# Mutating a nanobody against a Bradyrhizobium LexA family protein

The target was a LexA family protein from Bradyrhizobium.

Target sequence: MSQKSGARFTEKQGHYLAFIYTYSHMFGRPPAEADMRRHFGVSPPSVHQMIVTLERNGLIRRRADTPRSIEILVRPENLPILSWLGIKPSKSL

Starting nanobody, numbered sequentially like the target: EVQLQASGGGFVQPGGSLRLSCAASGATFGVVAMGWFRQAPGKEREFVSAINLLLGSTHYYADSVKGRFTISRDNSKNTVYLQMNSLRAEDTATYYCAWLRLEPSGKFYTYWGQGTQVTVSS

Structure prediction before any mutation:
Amino acid sequence: MSQKSGARFTEKQGHYLAFIYTYSHMFGRPPAEADMRRHFGVSPPSVHQMIVTLERNGLIRRRADTPRSIEILVRPENLPILSWLGIKPSKSL
Amino acid sequence: EVQLQASGGGFVQPGGSLRLSCAASGATFGVVAMGWFRQAPGKEREFVSAINLLLGSTHYYADSVKGRFTISRDNSKNTVYLQMNSLRAEDTATYYCAWLRLEPSGKFYTYWGQGTQVTVSS
């Protein structure tokens, strides 16, 4: 039985997950919250709240008080990694 | 500074083929995707094809070009190609290559090549 509902996240959450994955893959370590602030252009509380939400929803794992400890728990093929090109996946993302 | 040189455009009859190339010079580390876009006069720039380097070089195509166009890259990763077969009049446009780079600071930069003209006319 495949589990379809367990992979769902909002469009905004997906952009964060895609960024975290891309950054980690390219540089061999997860982004810090400051890197996410700079990328998304949002306030420090907004980034932190999103990280808490992603963790609560089982989409990431992290160690509190440890920078750059975020680990993605979603399969990479489900992430909207090419959204920067204006490529819209079909209806699933 | 990264510079992209697109080439391979030209005039071709319907049903013909062309191969576009996009070569990069300068610093190319941190590249996560490469792609092609096109723009016809009076129209918005539209996506054509891309390679996502992070998902095993997964290839993407706009519905309008699937089965006719093939994106590829060389082993050096400094050049991306677009093989265009079964060309139609509606494929007439200026074709642009684009490379997406991610810096450690978390900023994305999109680099655009100069356009190369493709004209399909009988």

Every structure and outcome here was predicted by computer, not measured in an assay.

## 1. L55F, L100I and L102Q

In the starting binder, the first baseline, L55 (CDR2) touched target P76 and I81. In CDR3, L100 met target W84, and L102 lay against target T22, Y23 and F27.

Predicted binding went down, and no reliable pose emerged. Polar glutamine may suit that aromatic patch poorly, though any of the mutations could have been responsible.

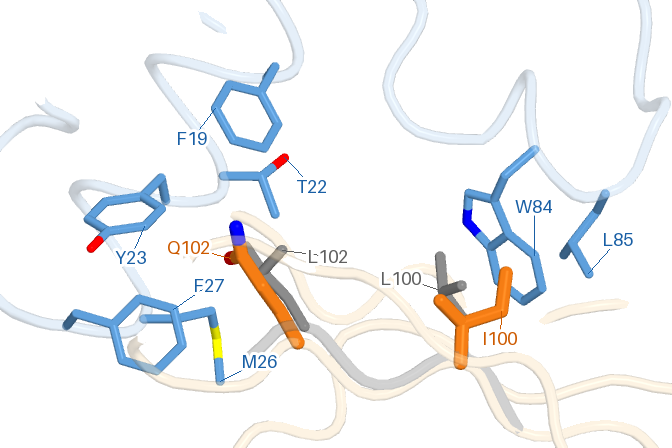
L102Q and L100I overlaid on the baseline pose near target T22, Y23, F27 and W84, with old side chains gray, new ones orange and target residues blue. Here and below, any dashes link polar atoms that lie close in one sampled model; only those that persist from model to model count as bonds in the text.

## 2. N52L and G106Q

Binder N52 (CDR2) touched target L82, while the backbone of G106 (CDR3) hydrogen-bonded to target H39.

This binder was predicted to underperform the baseline and could not be placed with confidence. Glycine permits backbone angles that other residues resist, so glutamine may have distorted the loop.

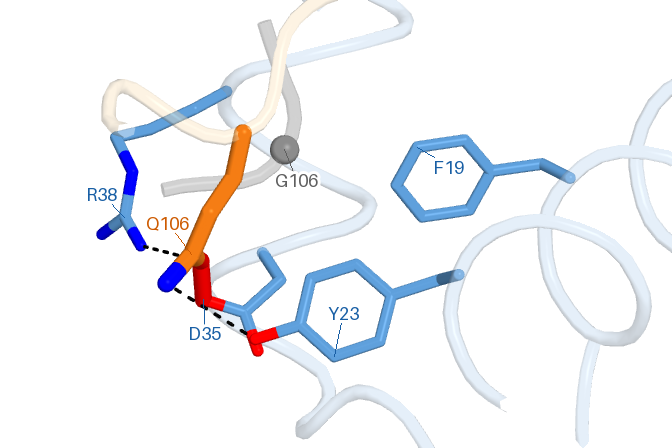
G106Q with target F19, Y23, D35 and R38.

## 3. V31I and G106R

Binder V31 (CDR1) only grazed target M26, and G106 bonded to target H39.

Modelled with the target, the variant seemed a weaker binder. Its pose was uncertain, perhaps because arginine brought bulk and positive charge near target R38.

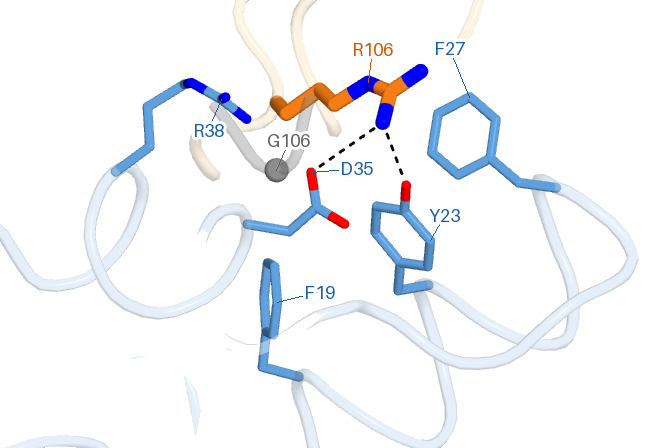
G106R with target F19, Y23, D35 and R38.

## 4. V32L, L55H and G106W

Binder V32 (CDR1) rested on target T22 and M26, L55 on target P76 and I81, and G106 bonded to target H39.

The computed grip loosened, leaving no trustworthy pose. Tryptophan might not fit where glycine did, but the other mutations also disturbed existing contacts.

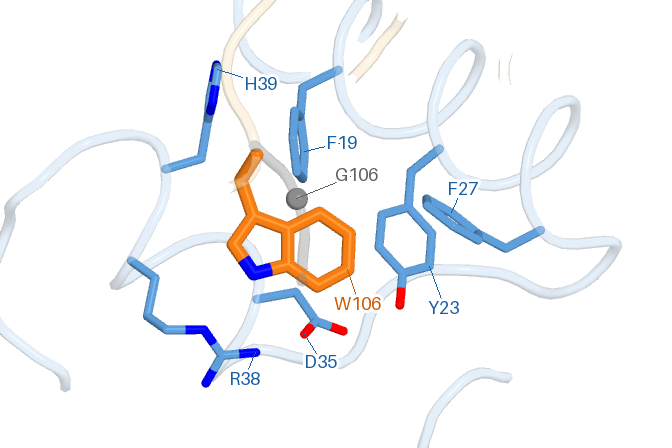
G106W with target F19, Y23, R38 and H39.

## 5. V31A, S105D and K107R

Binder V31 brushed target M26. In CDR3, the S105 backbone hydrogen-bonded to target R38, while K107 had no consistent partner.

Relative to the baseline, these mutations weakened the predicted association. Aspartate could in principle pair with target R38, but no dependable pose formed, and the cause remained unclear.

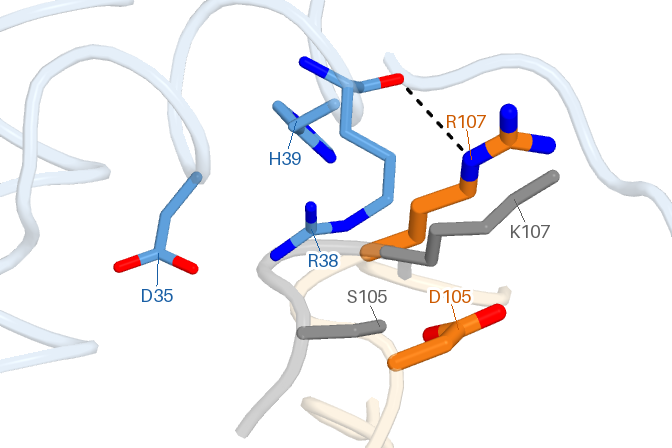
S105D and K107R with target D35, R38 and H39.

## 6. N52M, E103I and S105Y

Binder N52 met target L82, E103 (CDR3) skimmed target Y23 and F27, and S105 bonded to target R38.

The combination was predicted to reduce affinity. The binding mode was unresolved, so crowding by tyrosine at the loop tip was only one possibility.

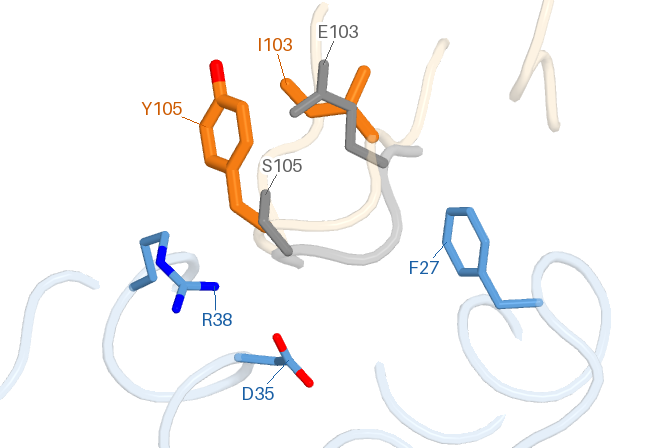
S105Y and E103I with target F27, D35 and R38.

## 7. S105T and F108Y

Binder S105 bonded to target R38, and F108 (CDR3) nestled against target F19, T22 and H39.

Predicted binding went up, making this the new baseline. In a shifted pose, T105 kept the backbone bond and also leaned on target R38. Y108 retained only target H39, while binder L102 gained target F19. Threonine's extra methyl may have added packing without much bulk, although the two mutations were never separated.

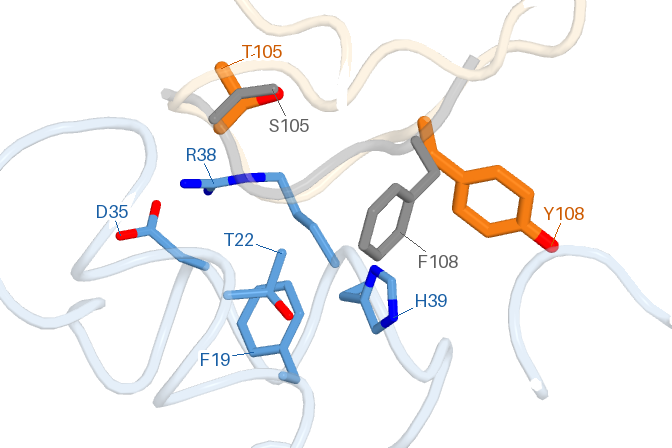
F108Y and S105T with target F19, T22, R38 and H39.

## 8. P104V and G106N

Binder P104 (CDR3) lay against target F27 and made a backbone hydrogen bond to target Y23. G106 bonded to target H39.

This binder fell far short of the baseline in the prediction, with no credible pose. Losing both a rigid proline and a permissive glycine plausibly reshaped the loop.

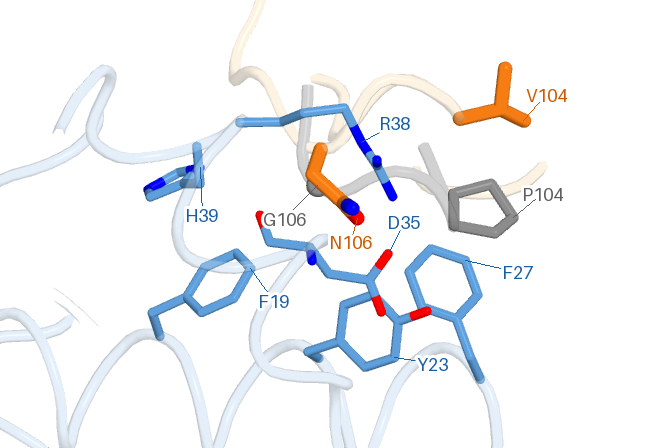
G106N and P104V overlaid on the baseline pose near target Y23, F27 and H39.

## 9. F29Y and G106W

Binder F29 (CDR1) contacted target F27, and G106 bonded to target H39.

The modelled variant appeared a much weaker binder and found no settled position. Tyrosine added only a hydroxyl, so suspicion fell mainly on the replacement of glycine.

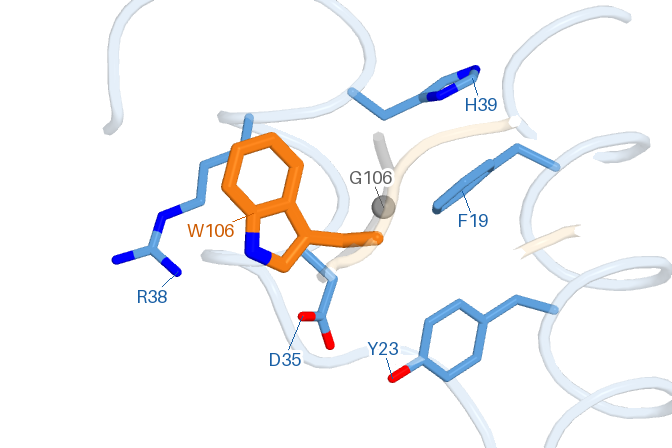
G106W with target F19, Y23, R38 and H39.

## 10. G30D, V31D and L102F

Binder G30 and V31 (CDR1) lightly touched target M26, while L102 sat among target F19, Y23 and F27.

The predicted grip loosened sharply, and the pose became unreliable. Two carboxylates near a greasy methionine could have been costly, as could a rigid ring in leucine's place.

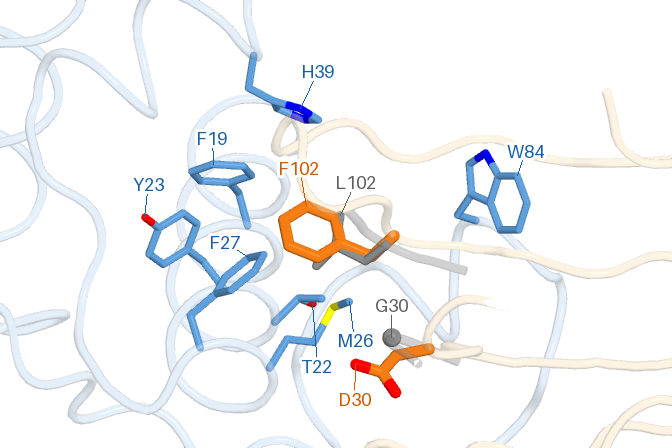
L102F and G30D with target F19, Y23, M26 and F27.

## 11. S57D and L100G

Binder S57 (CDR2) had no lasting target contact, whereas L100 touched target W84.

These mutations strengthened the computed association and were carried into the baseline. Neither new residue held a steady contact, but the pose moved and binder Y108 reached target L85. Removing the leucine may have let CDR3 resettle, though the contacts did not clearly explain the gain.

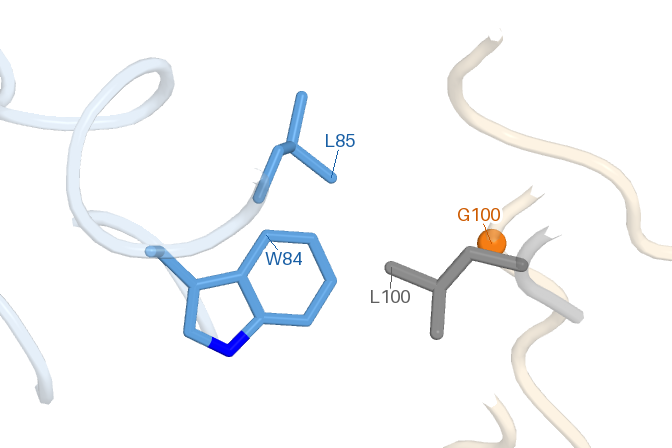
L100G with target W84 and L85.

## 12. N52I, L55V and E103S

Binder N52 now touched target I81, and L55 met target Y21, P76 and I81. E103 skimmed target Y23 and F27.

The set was predicted to enhance affinity greatly and became the baseline. As the pose shifted, I52 covered target I81 and L82, and V55 moved against target H25. The backbones of binder L54 and V55 both hydrogen-bonded to that histidine. S103 remained peripheral, and binder A33 lost its packing with target L85. A hydrophobic residue at 52 and a shorter one at 55 may together have seated CDR2 better.

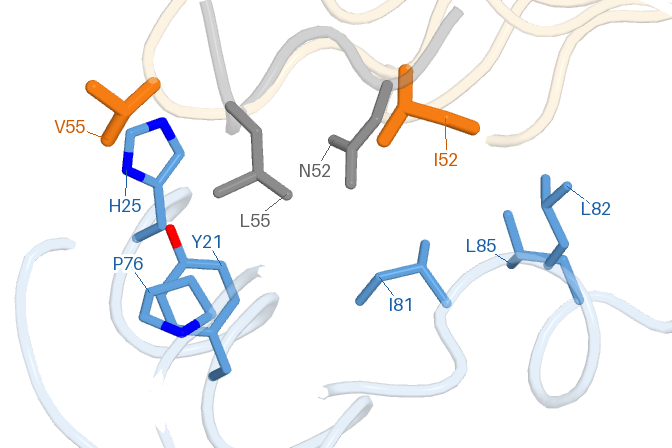
L55V and N52I with target Y21, H25, I81 and L82.

## 13. V55H and Y108N

Binder V55 touched and bonded to target H25, and Y108 rested on target L85.

Predicted binding went down steeply. H55 lost target H25 and merely brushed target Y21. N108 touched target W84 and L85 and hydrogen-bonded to the W84 backbone. In the altered pose, binder V32, F37 and L102 gained target L85, P89 and W84, respectively, while binder V32, F47 and L102 lost target M26, I87 and F27. The new contacts apparently could not replace those around target H25 to F27.

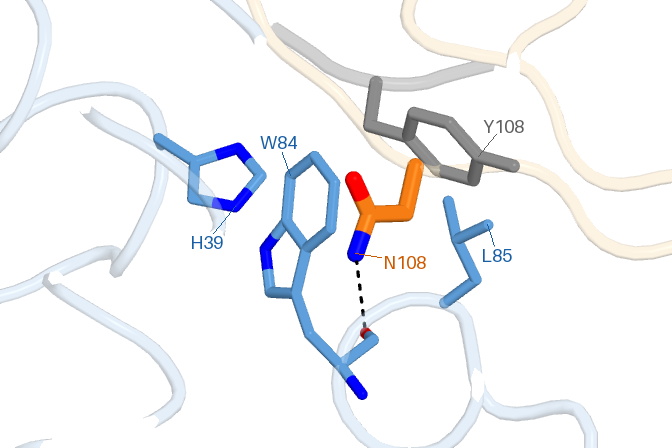
Y108N with target H39, W84 and L85.

## 14. V55I and G106K

Binder V55 engaged target H25, and G106 bonded to target H39.

This binder was expected to underperform the baseline badly, and its placement was uncertain. Isoleucine was the milder change, so losing glycine again seemed the likelier cause.

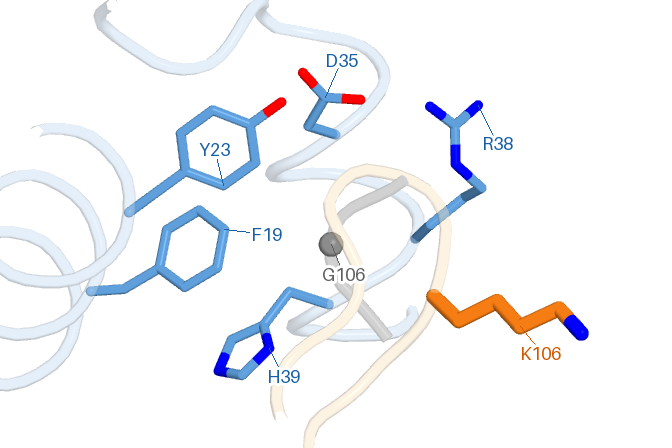
G106K overlaid on the baseline pose near target D35, R38 and H39.

## 15. A33F and I52V

Binder A33 (CDR1) scarcely reached target L85, while I52 covered target I81 and L82.

The modelled variant seemed about equal as a binder, so the baseline stayed. F33 lay against target L85 and I87, and binder F37 also gained target I87, but V52 lost target L82. The hydrophobic gains and loss may have cancelled.

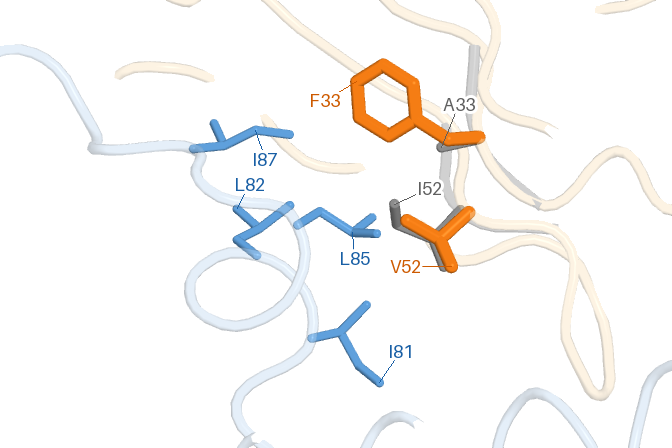
I52V and A33F with target I81, L82, L85 and I87.

## 16. L53K and L102F

Binder L53 (CDR2) grazed target H25 and M26, and L102 fitted among target F19, T22, Y23 and F27.

The computed grip loosened greatly, with no convincing pose. As in design 10, phenylalanine may have overfilled the site, though the new lysine charge could also have contributed.

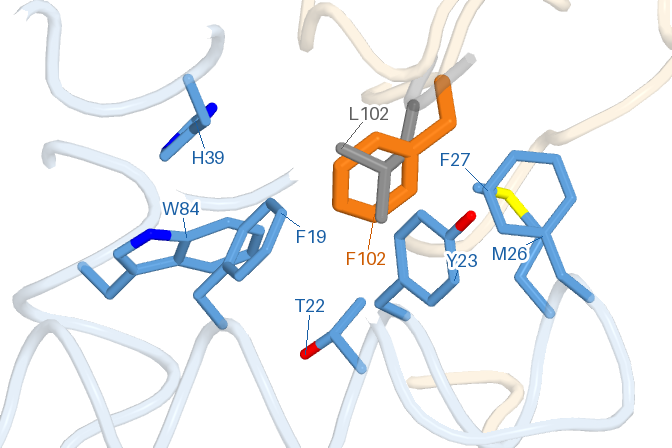
L102F with target F19, T22, Y23 and F27.

## What the predictions favored

Design 12 was the best overall, with a confidently modelled interface and much stronger predicted binding than the start. It carried N52I, L55V, S57D, L100G, E103S, S105T and F108Y.

Final sequence: EVQLQASGGGFVQPGGSLRLSCAASGATFGVVAMGWFRQAPGKEREFVSAIILLVGDTHYYADSVKGRFTISRDNSKNTVYLQMNSLRAEDTATYYCAWGRLSPTGKYYTYWGQGTQVTVSS

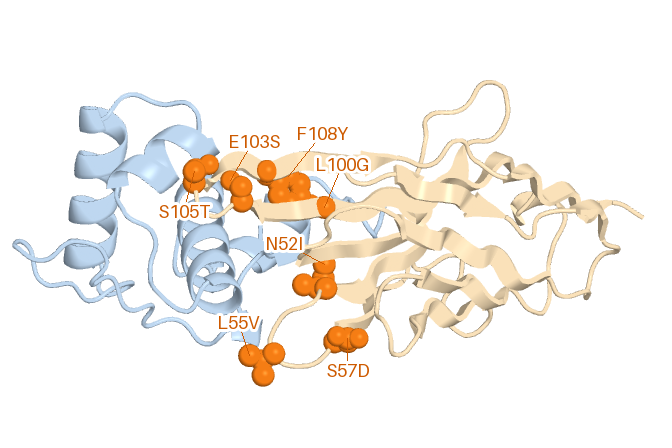
The final complex, with the target pale blue, the binder pale orange and side chains differing from the start as orange spheres.

The predictions favored hydrophobic cover for the target helix spanning F19 to F27, supplied by binder F29, V32, L54 and L102. Backbone hydrogen bonds accompanied it: binder L54 and V55 to target H25, P104 to target Y23, T105 to target R38, and G106 to target H39. Further along, binder I52 and Y60 covered target L82, Y108 met target L85, and framework F47 lay along target I87 to P89.

The preferred binder side chains were compact and branched at 52 and 55, leucine at 102, proline at 104, small and neutral at 105, and glycine at 106. Every design that replaced G106 or L102, or put a ring at 55, lost predicted affinity. Those changes looked best avoided, although each always came with other mutations and none was tested alone.